The starting design is a helical minibinder of 81 residues, modelled against a bacterial RES domain-containing protein.

Target sequence: MPVAWRITKKNHATNPFDGEGARLYGSRWSTPGTRVAFASESLSLATLEVVVHLLSSSPLASYVVFTVEFSEKLVQDHDPLPKNWRSFPAPPATQAMGDVWINSNSSVLLRVPSVIVVREYNFLINPMHHDFPKLIISGPMPLDVDARVFEARK

Starting binder sequence: SEERRRREERRLRALREMMALARRAFERGLKTRAARRRAEALLEYMIESLEEAENARSPELQEAMREMRRLIREIRRALGQ

Binder helix 1 lays M18 and L21 against target V100, while its R24 hydrogen-bonds to target N103. Binder helix 2 sets Y45 on a mostly nonpolar patch and reaches the target's loops with R38, E48 and E51.

Every structure and binding effect described here is predicted by computation, not measured. Each variant is compared with the parent sequence, the best design so far, and edits always refer to the binder.

## Variant 1: R24N + Y45W

R24 hydrogen-bonds to target N103, and Y45 rests on target P82, A93, A96, M97 and V100. The pair is computed to be strongly unfavorable, with no reliable placement of the binder. Asparagine may be too short or tryptophan too bulky.

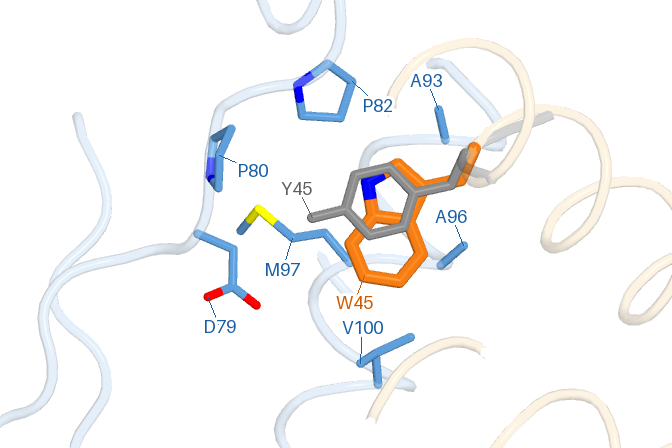
Y45W overlaid on the parent's pose near target P82, A96, M97 and V100, with the old side chain gray, the new one orange and target residues blue. Only one of the repeated predictions is pictured each time, with dashes for its possible hydrogen bonds; only those that persist from model to model count as bonds in the text.

## Variant 2: R38K

R38, on helix 2, leans against target T31. Lysine here is computed to be strongly favorable, and this variant becomes the parent sequence. K38 hydrogen-bonds to target T31, T34 and the backbone of P32, and forms a salt bridge with D99, although binder E44 loses touch with target A93. Lysine's compact charged tip probably fits this polar site better than arginine's broad, flat one.

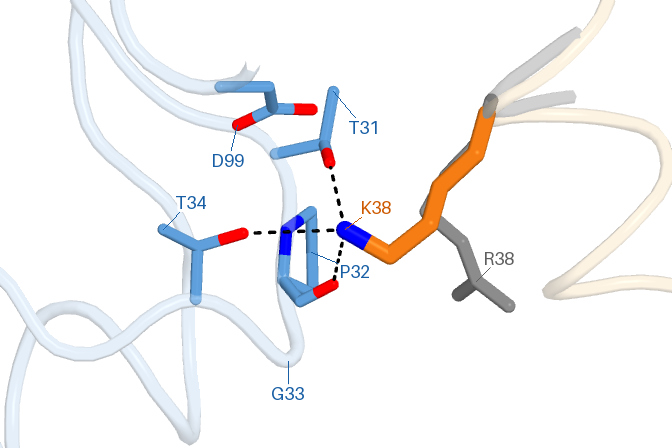
R38K beside target T31, P32, T34 and D99.

## Variant 3: R11Y

R11, on helix 1, has no lasting contact with the target. The edit is computed to be very unfavorable. Y11 does reach target P80, so the contacts do not explain the loss.

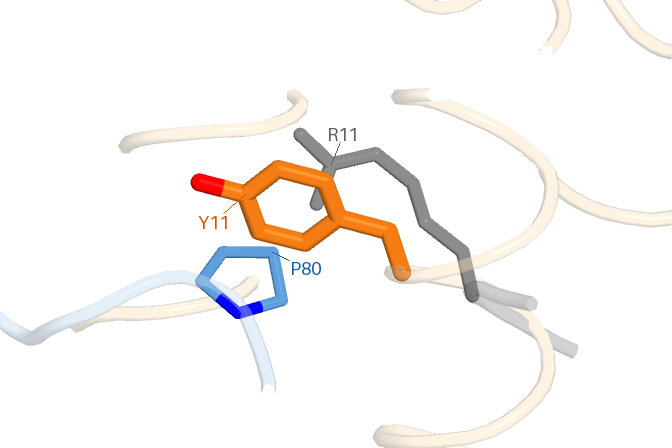
R11Y near target P80.

## Variant 4: A20R + K38F + E44F + Y45L

A20 grazes target N103, K38 holds its polar site, E44 touches target P92, and Y45 covers the nonpolar patch. Together the edits are computed to be highly unfavorable, leaving the binder's position uncertain. Phenylalanine cannot make K38's hydrogen bonds or salt bridge, one plausible cause among several.

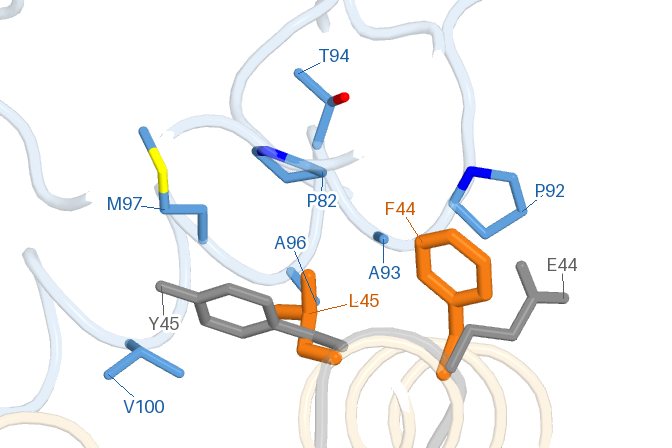
Y45L and E44F overlaid on the parent's pose near target P92, A93, A96 and V100.

## Variant 5: R24K + A41V

R24 bonds to target N103, and A41 sits against target P92. A strongly unfavorable effect is computed, and no dependable complex emerges. Branched valine may crowd the proline, though the lysine could also be responsible.

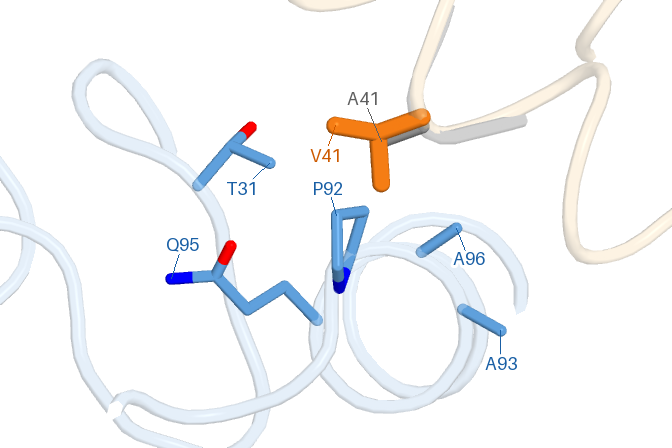
A41V overlaid on the parent's pose near target P92, A93 and A96.

## Variant 6: M18F + R24L + K38F + E51V

M18 touches target V100, R24 and K38 supply hydrogen bonds, and E51 now only brushes target K83. This set is computed to be very unfavorable, without a trustworthy binding arrangement. Nonpolar side chains may leave the target's polar groups without partners.

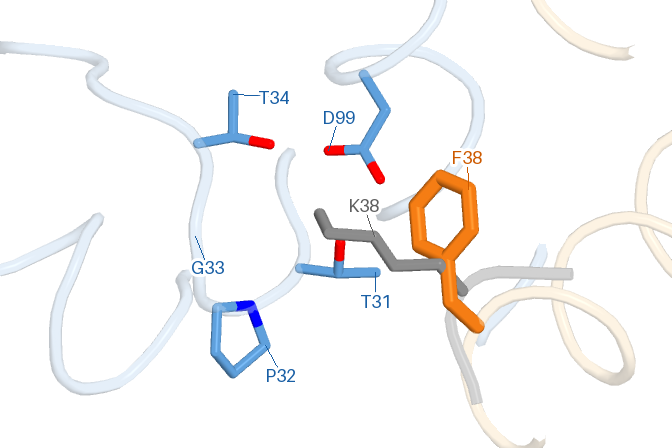
K38F overlaid on the parent's pose near target T31, T34 and D99.

## Variant 7: E44R + E48R

E44 contacts target P92, while E48 lies along target P82 and K83 and hydrogen-bonds to the K83 backbone. The double charge reversal is computed to be strongly unfavorable, and the binder cannot be placed with confidence. R48 would likely lose that bond and bring positive charge near target K83.

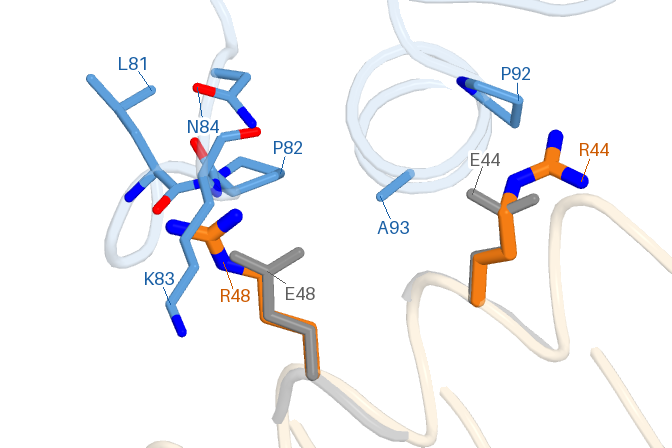
E48R and E44R overlaid on the parent's pose near target P82, K83 and P92.

## Variant 8: L21Q + L42M + Y45V + E51D

L21 lies against target D99, V100 and N103, and Y45 occupies its patch. L42 skims target A96 and V100, and E51 skims target K83. The computed effect is highly unfavorable, with the docking unresolved. Weaker nonpolar packing at positions 21 and 45 is a possible cause.

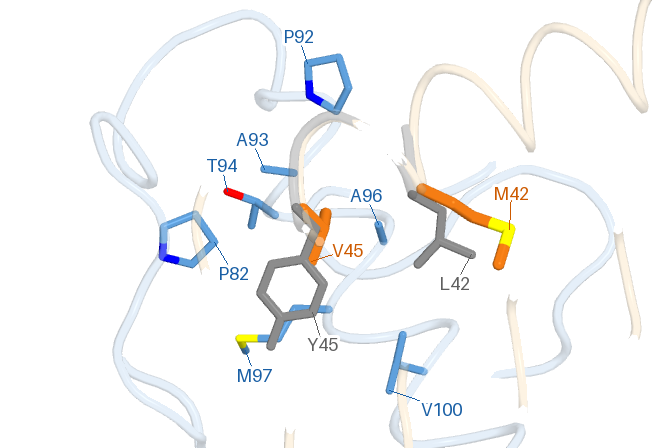
Y45V and L42M overlaid on the parent's pose near target A93, A96 and V100.

## Variant 9: Y45F

This edit removes only the hydroxyl from the ring that spans target P82 and the A93 to V100 helical surface. It is computed to be strongly unfavorable, and no reliable pose remains. The hydroxyl appears to matter, but Y45 shows no hydrogen bond to the target that would explain why.

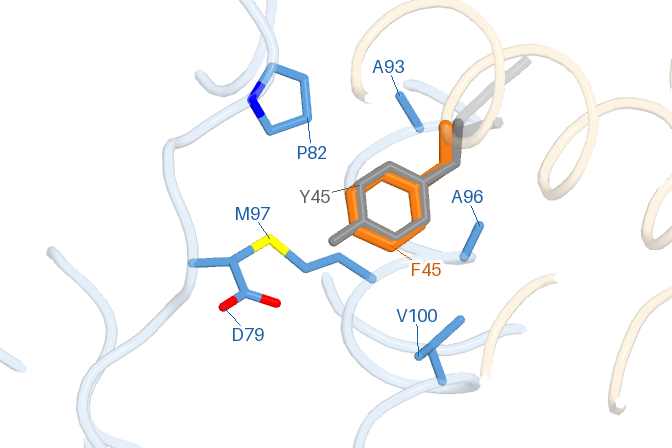
Y45F near target P82, A93, A96, M97 and V100.

## Variant 10: L21E + R24L + E44Q + Y45V

L21 and R24 meet the target helix around N103, E44 meets target P92, and Y45 covers its patch. The combination is computed to be very unfavorable and gives no convincing complex. Besides the loss of tyrosine, E21 could be repelled by target D99.

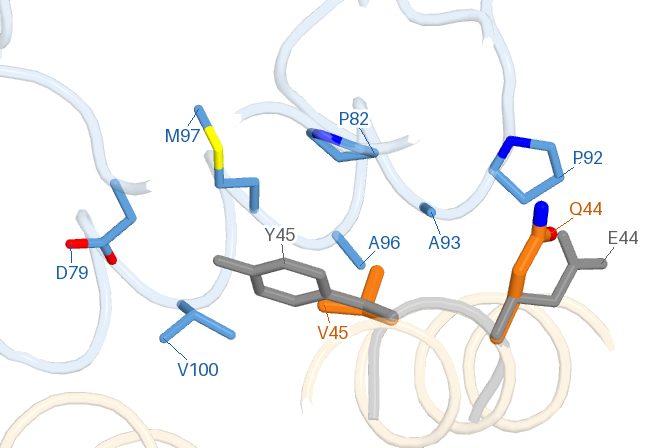
Y45V and E44Q overlaid on the parent's pose near target P92, A93 and V100.

## Variant 11: A14Y

A14, on helix 1, makes only glancing contact with target D79. Tyrosine is computed to be highly unfavorable here. Y14 rests against target D79 and P80, and binder E44 regains target A93. These gains do not account for the result, though a large ring may sit awkwardly against this loop.

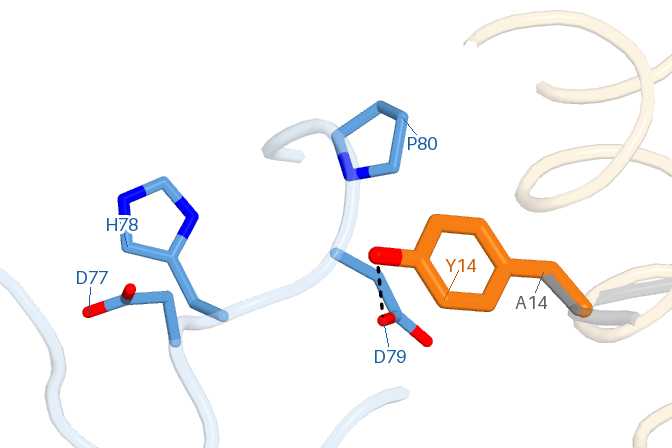
A14Y beside target D79 and P80.

## Variant 12: Y45M

Y45 presents a rigid ring to target P82, A93, A96, M97 and V100. Replacing it is computed to be strongly unfavorable, and the binder's placement becomes doubtful. With phenylalanine also faring badly, a merely hydrophobic side chain seems insufficient.

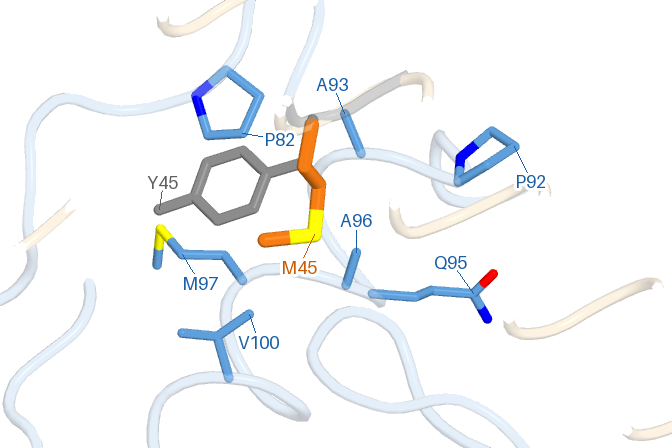
Y45M overlaid on the parent's pose near target P82, A96, M97 and V100.

## Variant 13: E17I + Y45F

E17 touches target S104 and lies near the like-charged D79, while Y45 sits on its patch. The pair is computed to be very unfavorable, with no credible pose. Y45F did the same alone, so this says little about isoleucine except that it offers no rescue.

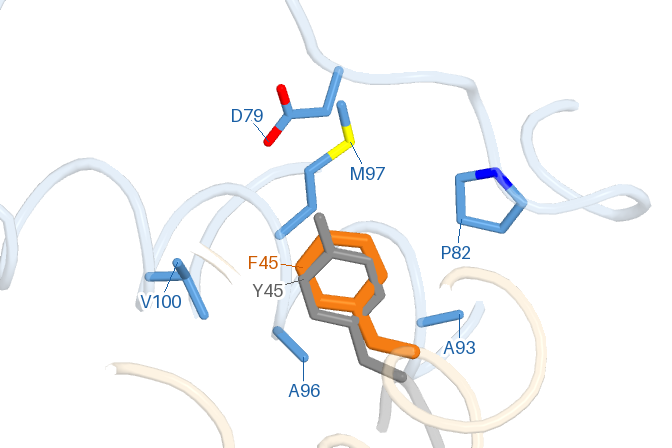
Y45F near target P82, A93, A96 and V100.

## Variant 14: A20I + E44K

A20 lightly contacts target N103, and E44 rests on target P92. A highly unfavorable effect is computed, and the binding geometry is uncertain. Added bulk at position 20 or positive charge at 44 could be responsible.

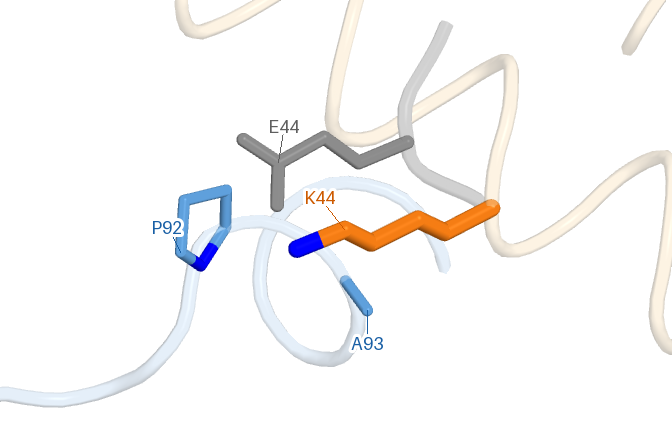
E44K near target P92 and A93.

## Variant 15: E17L

E17 lies against target S104, its negative charge close to target D79. Leucine is computed to be strongly unfavorable. L17 keeps the S104 contact and removes the charge conflict, while binder R24 loses its hydrogen bond to target N103. These polar surroundings may suit a greasy side chain poorly.

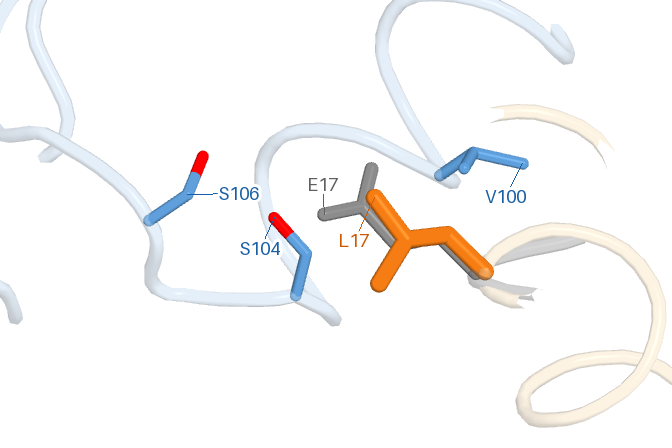
E17L near target V100, S104 and S106.

## Variant 16: R24Q + E52Q

R24 hydrogen-bonds to target N103, and E52 only brushes target K83. The pair is computed to be favorable and joins R38K in the parent sequence. Q24 retains just a faint contact with target N103, but Q52 hydrogen-bonds to the backbone of target L81, and binder R11 now touches target P80. Glutamine can donate a hydrogen bond where glutamate cannot, which may explain the gain, although neither edit is tested alone.

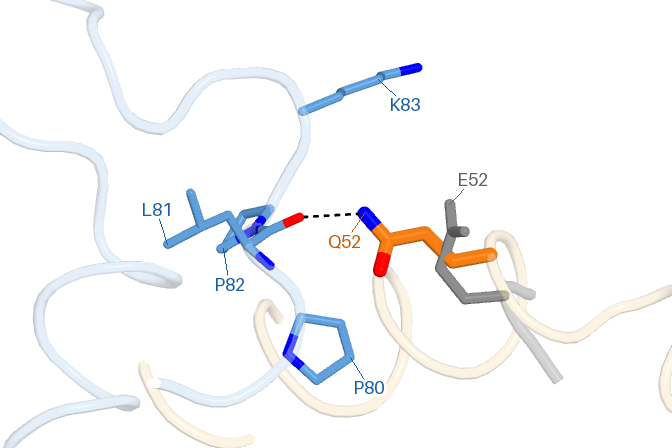
E52Q beside target L81, P82 and K83.

## Variant 17: A14L + E17N + A34Q + E44A

In this parent, A14 touches target D79, and E17 contacts target S104 near D79's charge. A34 has no steady partner, and E44 lies on target P92 and A93. The set is computed to be favorable and is carried forward.

L14 stays on target D79, N17 keeps target S104, Q34 reaches target P32, and A44 keeps target A93. Binder R13 loses a salt bridge it had formed with target D79. Removing the repulsion at position 17 while staying polar may help, but no single edit can be credited.

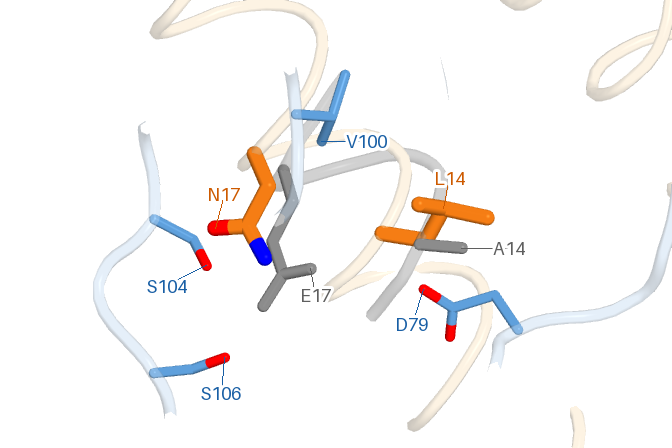
E17N and A14L near target D79, V100 and S104.

## What the target asks of a binder

The best design carries A14L + E17N + R24Q + A34Q + R38K + E44A + E52Q. It has a confidently modelled interface and is computed to be far more favorable than the start.

Final binder sequence: SEERRRREERRLRLLRNMMALARQAFERGLKTRQARRKAEALLAYMIESLEQAENARSPELQEAMREMRRLIREIRRALGQ

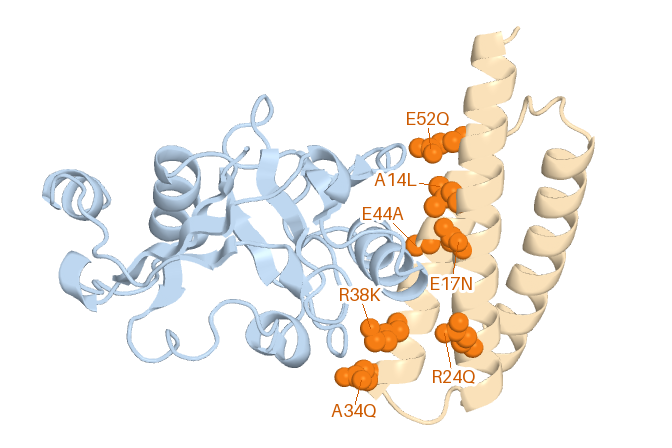
The final complex, with the target pale blue, the binder pale orange and the side chains that differ from the start as orange spheres.

The predictions most clearly favor two binder residues: lysine at 38, linking the target's T31 to T34 loop with D99, and tyrosine at 45, covering target A93, A96, M97 and V100. Around them, the best design keeps nonpolar M18 and L21 on target V100 and small alanines at 41 and 44 against target P92 and A93. Binder E48 and Q52 hydrogen-bond to the backbone of target K83 and L81.

Neutral amides at binder positions 17, 24, 34 and 52 and leucine at 14 are favored only as parts of combinations. The predictions argue against replacing binder Y45, even with phenylalanine, and against tyrosine at 11 or 14 or leucine at 17. Less conclusively, they disfavor an aromatic ring at 38 and positive charge at 44 or 48.